The problem at this site was one of mixed chemistry. The target, the bacterial S23 ribosomal protein, offered a mostly helical surface on which greasy side chains sat among charged ones of both signs. A binder therefore had to bury apolar surface while placing each of its own charges beside an opposite one. The starting point was an antibody Fv, whose heavy chain (HC) and light chain (LC) are each numbered sequentially from their first residue. Nothing here was measured: structures and binding outcomes alike came from a model that predicts complexes and judges their interfaces.

Target: MAQIQSHRDLIVWQKSMDMVVQVYQLSTHFPSTEIYRLTAQITRSAASVPANIAEGHARGSGKDYAHFLAIAKGSLMETETFLMLAVRLNYLSENQAHPTLYLITEISKMLTTLRNRILQSKN

Starting design: VH: EVQLVESGGGLVQPGGSLRLSCAASGFTIDDYTMHWVRQAPGKGLEWVASIYPFYGMTYYADSVKGRFTISADTSKNTAYLQMNSLRAEDTAVYYCARGPSQQRSYYGRFDYWGQGTLVTVSS VL: DIQMTQSPSSLSASVGDRVTITCRASQSIRNRLAWYQQKPGKAPKLLIYSASNLQSGVPSRFSGSRSGTDFTLTISSLQPEDFATYYCQQLDWSLSTFGQGTKVEIK

Modelled complex:
Amino acid sequence: MAQIQSHRDLIVWQKSMDMVVQVYQLSTHFPSTEIYRLTAQITRSAASVPANIAEGHARGSGKDYAHFLAIAKGSLMETETFLMLAVRLNYLSENQAHPTLYLITEISKMLTTLRNRILQSKN
Amino acid sequence: EVQLVESGGGLVQPGGSLRLSCAASGFTIDDYTMHWVRQAPGKGLEWVASIYPFYGMTYYADSVKGRFTISADTSKNTAYLQMNSLRAEDTAVYYCARGPSQQRSYYGRFDYWGQGTLVTVSS
Amino acid sequence: DIQMTQSPSSLSASVGDRVTITCRASQSIRNRLAWYQQKPGKAPKLLIYSASNLQSGVPSRFSGSRSGTDFTLTISSLQPEDFATYYCQQLDWSLSTFGQGTKVEIK
Repeated sequence: MAQIQSHRDLIVWQKSMDMVVQVYQLSTHFPSTEIYRLTAQITRSAASVPANIAEGHARGSGKDYAHFLAIAKGSLMETETFLMLAVRLNYLSENQAHPTLYLITEISKMLTTLRNRILQSKN
Repeated sequence: EVQLVESGGGLVQPGGSLRLSCAASGFTIDDYTMHWVRQAPGKGLEWVASIYPFYGMTYYADSVKGRFTISADTSKNTAYLQMNSLRAEDTAVYYCARGPSQQRSYYGRFDYWGQGTLVTVSS
Repeated sequence: DIQMTQSPSSLSASVGDRVTITCRASQSIRNRLAWYQQKPGKAPKLLIYSASNLQSGVPSRFSGSRSGTDFTLTISSLQPEDFATYYCQQLDWSLSTFGQGTKVEIK
């Protein structure tokens, strides 16, 4: 039986899941006073990235897919902002955050490319 | 039938440049990742560079970063490796390989390889 | 960066022997590992992908397994055509790393 293509086969979804894991790992360096503040916000925004990719992929129209990819990119930029804030607060060093910030840049380019290709298939 | 044919190898002096080509047939390179792997005489395999033509994303081994550029021309179904500032340690057989489909699966593997093209960097 | 430590670097074996080659990843790579066979003067040939999946056209005497970060290629009964060099390869999204190779020689 041919394997059904799902969001799990999308490289951008898989990279986003890896990014979420890295954000969770980095957040262990945050002070416990941030558990319900920065830690909670960054882990929620990071997890929203692959979640919105998956929801957009599951929708039946390119318009819906493009919409959820835009939401995913918004959550990705929110996550980037919180990582940069964590560096400014000295919760992380620049070297600690850099691999995850680089991965975020790659995912951002992928989301933009994918969304543009979907919208170009329309008039 | 999937085929990969490398060309452009030869003898070059240190500091020189070469451009390798990998002509693909039997598949569309926009749907797959494409890679260069090299093997110095009597040595093991070393990954050099990868391109995701659909996304335009490129990745390089530290040993070649800043000197080599991987690219793809999807209209010619061909991947390229521009090699600048060549050194004696760049002497190797250079293989082109096809990686996983970007649309279907993330199963990391190089399932088809060319026969390689020899690059010799010598004064 | 992920490093792949392959062992042994060479081994001698007789036809019919069970041969085991090991790769260890420096960190978790899940099942993102492939095995290749290379004969002199030839391009590598894919044997195993995703740690344990046999590539089409590869004999069933080849198998792959994973335990944590340790990966094993097994040849259950070595044949004359199996004398070659074997490489493991880690494939992450952006980077790839080969083990240093294991040469399997006739005893």

In the starting model, HC Asp30 and LC Arg32 formed salt bridges with target Arg117 and Asp18. HC Tyr52, Phe54, Tyr55 and Met57 covered an apolar strip that included target Ile11, Met110 and Leu114, and HC Tyr59 hydrogen-bonded to target Glu106. LC Trp93 lay against target Ile11 and Lys15. In HC CDR-H3, Tyr106 rested on target Gln14, while Gln102 made only slight contact with target Ile11.

The first variant carried two CDR-H3 substitutions, HC Q102W and HC Y106R. Grafting the pair onto the starting design was predicted to improve its grip on the target by a large margin, so both were carried forward in the working design. Trp102 now packed on target Ile11 and Leu114, with a backbone-to-backbone hydrogen bond to Ile11. Arg106 formed a salt bridge with target Asp9, although it also sat near the like-charged Arg8. Added apolar burial and a new charge pair probably both helped, but this variant could not divide the credit.

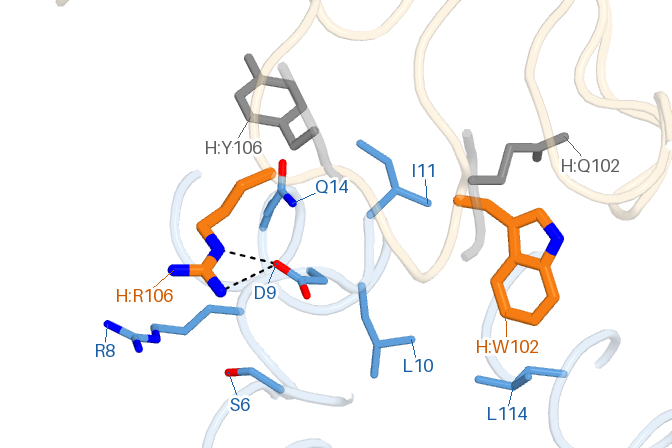
HC Q102W and Y106R, with the old side chains in gray, the new ones in orange and target residues, including Asp9, Ile11 and Leu114, in blue. Only one of the repeated predictions is pictured each time, with dashes for its possible hydrogen bonds; only those that persist from model to model count as bonds in the text.

The next variant tested HC R106S in CDR-H3. Introducing it was predicted to lower binding to the target greatly, and the working design stood. Arg106 had paired with target Asp9 and packed on Arg8 and Asp9; with serine, the model no longer settled on a reliable pose. Serine is short and uncharged, so the loss of the charge pair is a likely reason.

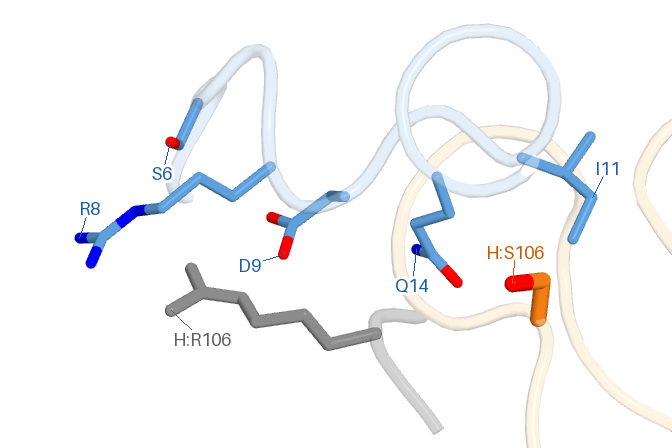
HC R106S laid onto the earlier design's pose, near target Arg8, Asp9 and Gln14.

HC R106Y restored the original tyrosine at that position while keeping Trp102. When introduced into this binder, it was predicted to impair binding severely, and it was not kept. The salt bridge to target Asp9 was again given up, and no dependable placement of the complex emerged. Tyrosine has bulk but no positive charge, which suggests that size alone could not replace arginine here. This single substitution also indicated that Arg106 mattered to the first variant's gain.

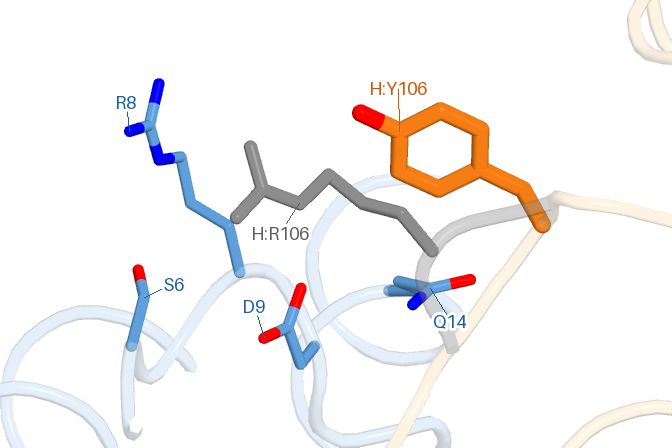
HC R106Y laid onto the earlier design's pose, near target Arg8, Asp9 and Gln14.

Another variant paired HC Y52H in CDR-H2 with HC R106H in CDR-H3. Together they were predicted to be a large loss for binding, and the working design was unchanged. Tyr52 had packed on target Ile11 and Met110, and Arg106 had bridged to Asp9; the variant's pose was too uncertain to assign new contacts. Histidine is usually mostly neutral near physiological pH, so a weakened pairing with Asp9 may have contributed, but the two effects were not separated.

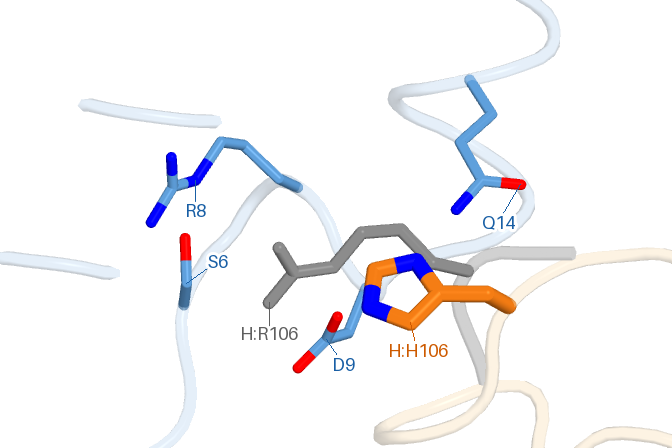
HC R106H, near target Arg8, Asp9 and Gln14.

HC F54W enlarged an aromatic side chain in CDR-H2. With it, the predicted affinity of the binder for the target fell sharply, and phenylalanine stayed. Phe54 had packed on target Thr113, Leu114 and Arg117, and its backbone had hydrogen-bonded to Arg117. The tryptophan variant gave no trustworthy pose. Since tryptophan is also aromatic but larger, a poor fit is a plausible explanation.

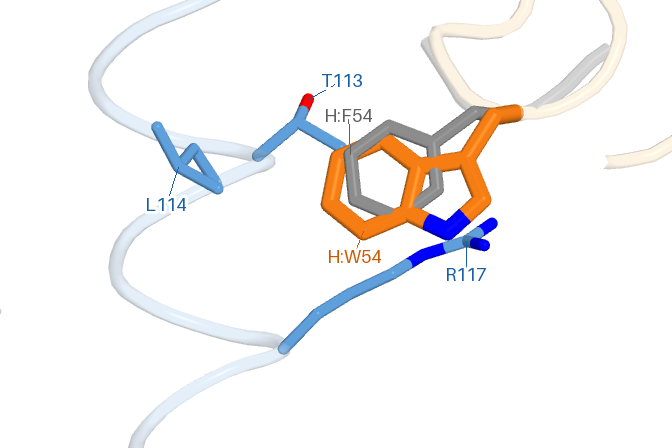
HC F54W, near target Thr113, Leu114 and Arg117.

The next pair was HC Y59W in CDR-H2 and HC R106D in CDR-H3. Following these substitutions, the binder was predicted to bind the target far more weakly, so neither was adopted. Tyr59 had hydrogen-bonded to and packed on target Glu106, while Arg106 had paired with Asp9. The model lost confidence in the whole arrangement. Aspartate would bring a negative charge towards Asp9, a likely source of repulsion, though the share due to Trp59 remained unknown.

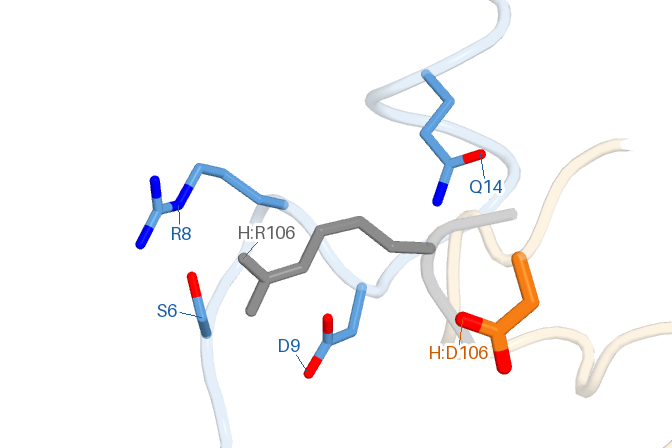
HC R106D laid onto the earlier design's pose, near target Arg8, Asp9 and Gln14.

HC S101G removed a small side chain from CDR-H3. Grafting it onto the working design was predicted to loosen its grip on the target greatly, and Ser101 was retained. That serine had made only marginal contact with target Asp9, yet the variant yielded no secure pose. The contacts did not explain so large a drop. Glycine's extra backbone freedom may have unsettled the loop, but that is only an inference.

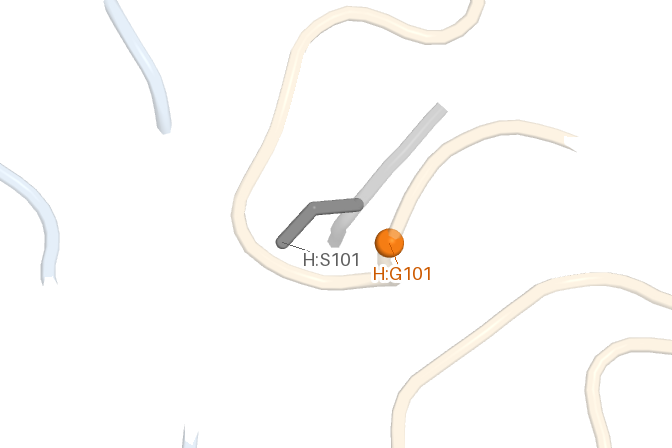
HC S101G, with no target residue close enough to be drawn.

HC F54Y returned to the CDR-H2 aromatic, adding a hydroxyl to it. Introducing it was predicted to lower binding to the target by a large margin, and the working design kept Phe54. The earlier packing on target Thr113, Leu114 and Arg117 could not be confirmed in the variant, whose placement was unresolved. The added polar group may have been poorly accommodated beside Leu114.

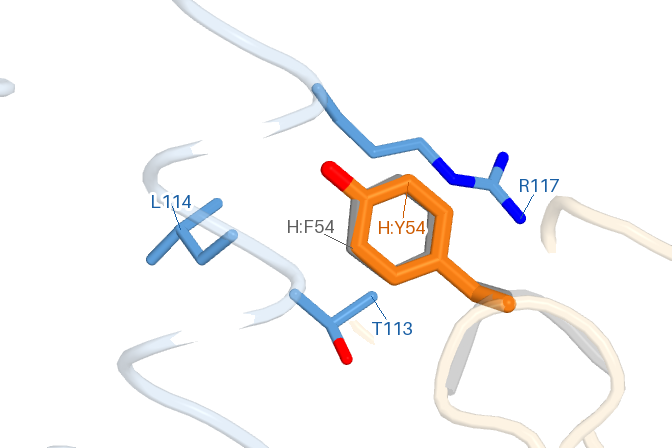
HC F54Y, near target Thr113, Leu114 and Arg117.

HC W102F exchanged one CDR-H3 aromatic for a smaller one. When introduced into this binder, it was predicted to impair binding plainly, though less drastically than many changes before it, and Trp102 stayed. Phe102 kept the backbone-to-backbone hydrogen bond with target Ile11 and the packing on that residue, but lost contact with Leu114. Nearby, HC Gln103 gained packing on target Leu10, while the HC Ser105 backbone lost its hydrogen bond to Gln14. Phenylalanine's smaller surface probably accounts for some of the loss.

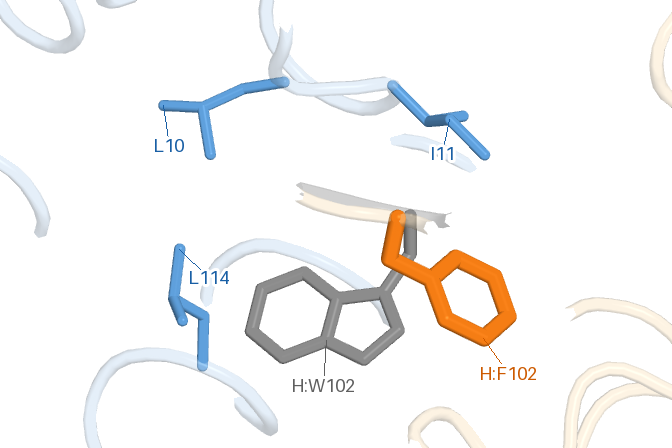
HC W102F, near target Leu10, Ile11 and Leu114.

HC F54L kept CDR-H2 position 54 apolar but removed its ring. It was predicted to be a large loss for binding, and the substitution was dropped. Phe54's contacts with target Thr113, Leu114 and Arg117 had no reliable counterpart in the variant. Leucine is greasy but not aromatic, so apolar character by itself was apparently not enough.

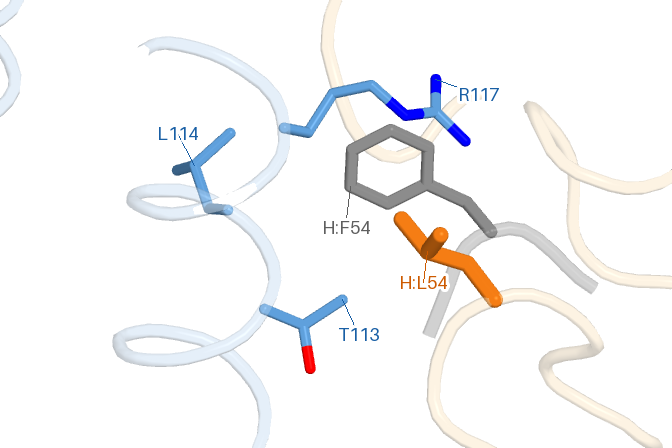
HC F54L, near target Thr113, Leu114 and Arg117.

A further variant joined HC D30S in CDR-H1 to HC R106H in CDR-H3. With both, the predicted affinity of the binder for the target fell steeply, and the working design was untouched. Asp30 had formed a salt bridge with target Arg117, and Arg106 one with Asp9. No firm pose remained. Serine cannot supply Asp30's charge, so two charge pairs were put at risk at once, and their separate costs could not be told apart.

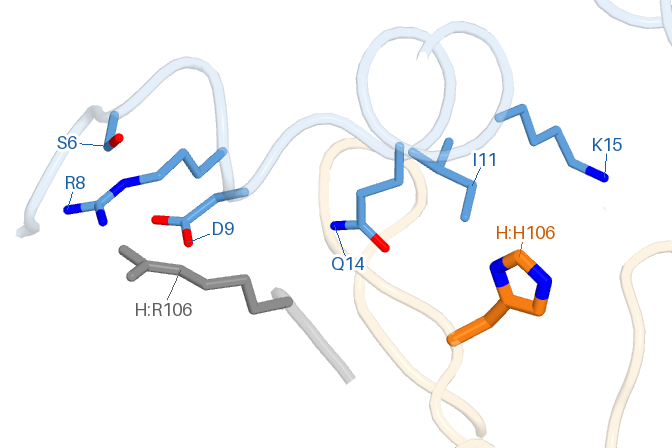
HC R106H laid onto the earlier design's pose, near target Arg8, Asp9 and Gln14.

HC Y55F removed a hydroxyl from CDR-H2. Following this substitution, the binder was predicted to bind the target much more strongly, and Phe55 was carried forward in a new working design. Both the old and new side chains packed on target Met110 and Thr113, while the HC Ser105 backbone lost its hydrogen bond to Gln14. Tyr55 had shown no hydrogen bond to the target, so shedding its polar group beside Met110 may have been favorable. The listed contacts alone did not account for the size of the gain.

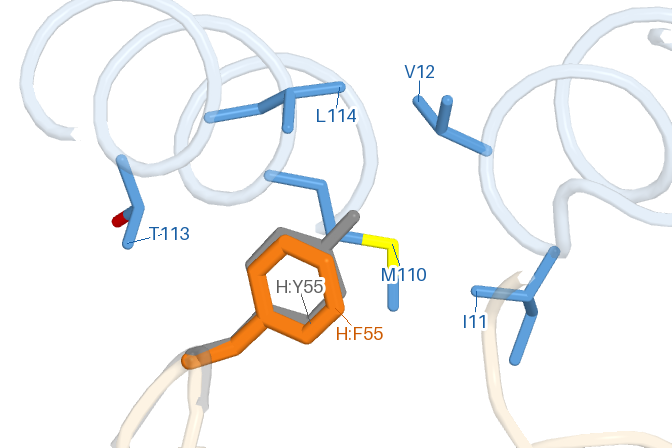
HC Y55F, near target Ile11, Met110, Thr113 and Leu114.

The following variant combined HC Y59R in CDR-H2 with HC R104H in CDR-H3. Grafting them onto the working design was predicted to loosen its grip on the target plainly, and neither was kept. Arg59 exchanged Tyr59's hydrogen bond and packing for a salt bridge with target Glu106, while His104 still packed on Gln5 as Arg104 had. LC Ser94 lost its hydrogen bonds to target Lys15 and Glu106. The new charge pair evidently did not offset the variant's combined costs, whose source within the pair was unresolved.

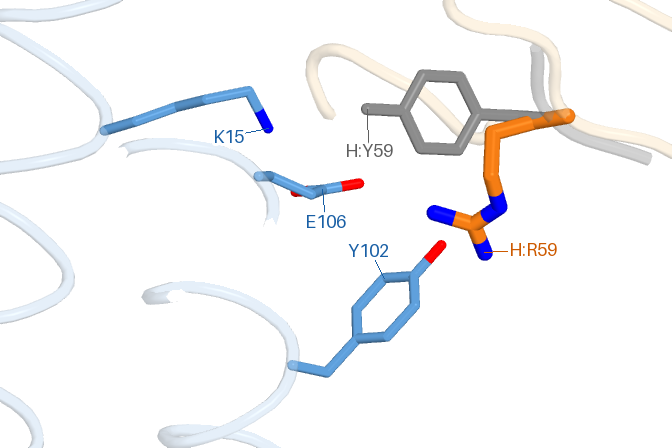
HC Y59R, near target Lys15, Tyr102 and Glu106.

LC L91F placed an aromatic ring in CDR-L3. Introducing it was predicted to leave binding to the target about intact, and the working design kept Leu91. Neither leucine nor phenylalanine made a steady contact with the target, which fits the lack of a clear effect.

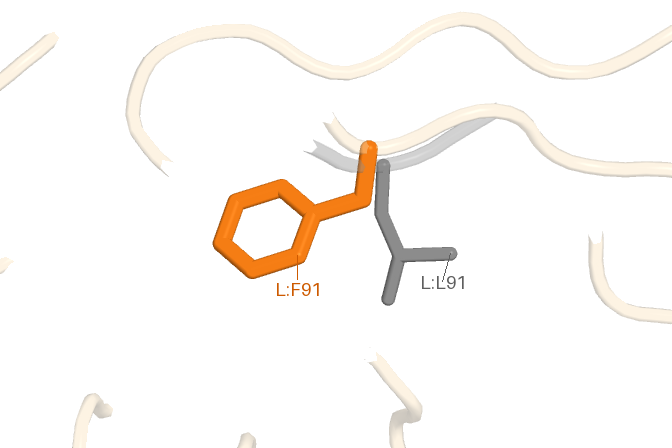
LC L91F, with no target residue close enough to be drawn.

HC Y52F and HC F54I changed two CDR-H2 residues together. When introduced into this binder, they were predicted to impair binding severely, and both were set aside. Phe52 only grazed target Ile11 and Lys15, whereas Tyr52 had packed on Ile11 and Met110. Ile54 kept packing on Thr113 but not on Leu114 or Arg117, and its backbone hydrogen bond to Arg117 was gone. The pose shifted: HC Asp31 replaced Asp30 as the partner of Arg117, and Trp102 lost both its packing on Ile11 and its hydrogen bond there. New contacts from HC Phe55 to Lys109 and HC Ser105 to Asp9 did not compensate. Losing the ring at position 54 may have contributed, but the pair hid each substitution's share.

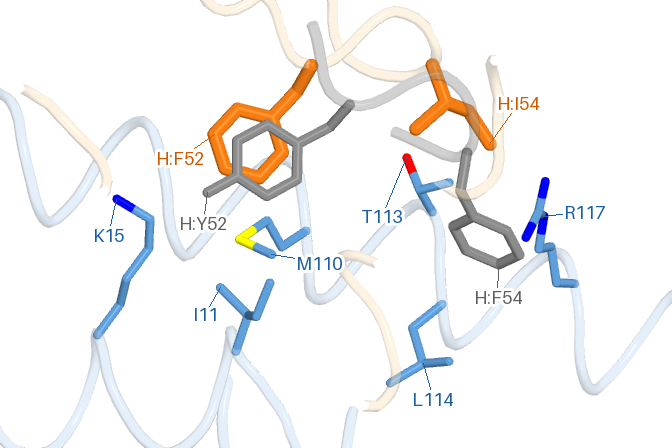
HC Y52F and F54I, near target Ile11, Met110, Leu114 and Arg117.

The next variant brought together HC W102D in CDR-H3 and LC R30Y in CDR-L1. The pair was predicted to be a large loss for binding, and the working design remained in place. Trp102 had packed on target Ile11 and Leu114, while LC Arg30 had formed a salt bridge with Asp18. The model found no convincing pose. A charged aspartate is poorly suited to an apolar patch, and tyrosine cannot replace arginine's positive charge, but the damage could not be apportioned.

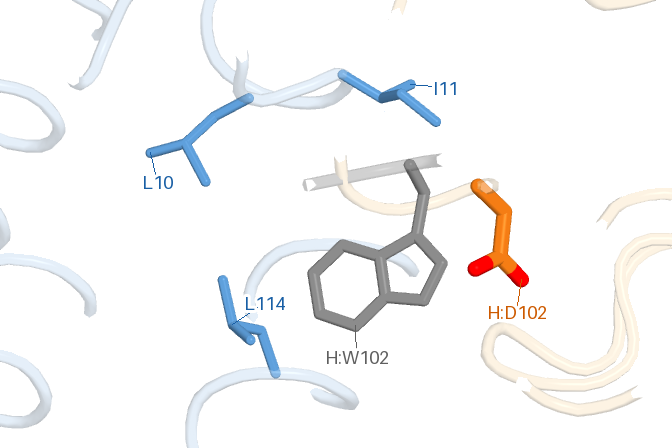
HC W102D, near target Leu10, Ile11 and Leu114.

The best design overall was therefore the working design with HC Q102W, Y106R and Y55F, predicted to bind far better than the start.

Final design: VH: EVQLVESGGGLVQPGGSLRLSCAASGFTIDDYTMHWVRQAPGKGLEWVASIYPFFGMTYYADSVKGRFTISADTSKNTAYLQMNSLRAEDTAVYYCARGPSWQRSRYGRFDYWGQGTLVTVSS VL: DIQMTQSPSSLSASVGDRVTITCRASQSIRNRLAWYQQKPGKAPKLLIYSASNLQSGVPSRFSGSRSGTDFTLTISSLQPEDFATYYCQQLDWSLSTFGQGTKVEIK

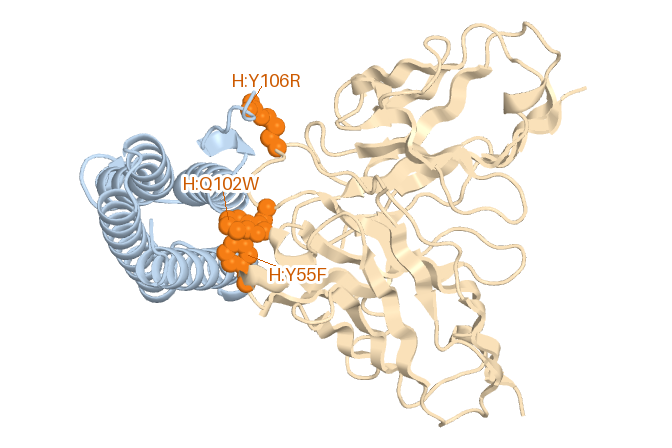
The whole final complex, with the target in pale blue, the binder in pale orange and the side chains that differ from the start as orange spheres.

Taken together, the predictions favored a binder that matched this surface patch by patch. Beside target Asp9, HC position 106 called for arginine: serine and tyrosine each failed alone, and histidine and aspartate failed in combinations. Near Ile11 and Leu114, HC position 102 favored the broad, apolar tryptophan over phenylalanine; aspartate there appeared in a failed pair. Against Thr113, Leu114 and Arg117, HC position 54 favored phenylalanine specifically, since tryptophan, tyrosine and leucine each lost badly, as did a pair containing isoleucine. One position along, HC 55 favored phenylalanine over tyrosine beside Met110 and Thr113, so the value of a hydroxyl depended on its exact place.

Other lessons stayed tentative. HC Tyr59 at Glu106, HC Tyr52 at Ile11 and Met110, HC Asp30 at Arg117 and LC Arg30 at Asp18 all looked worth keeping, but each was changed only alongside another residue. HC Ser101 also seemed worth preserving despite its meager contact. What the predictions advised against was removing the positive charge facing Asp9, trimming or charging the apolar contact at HC 102, or assuming that any greasy or aromatic side chain would serve at HC 54.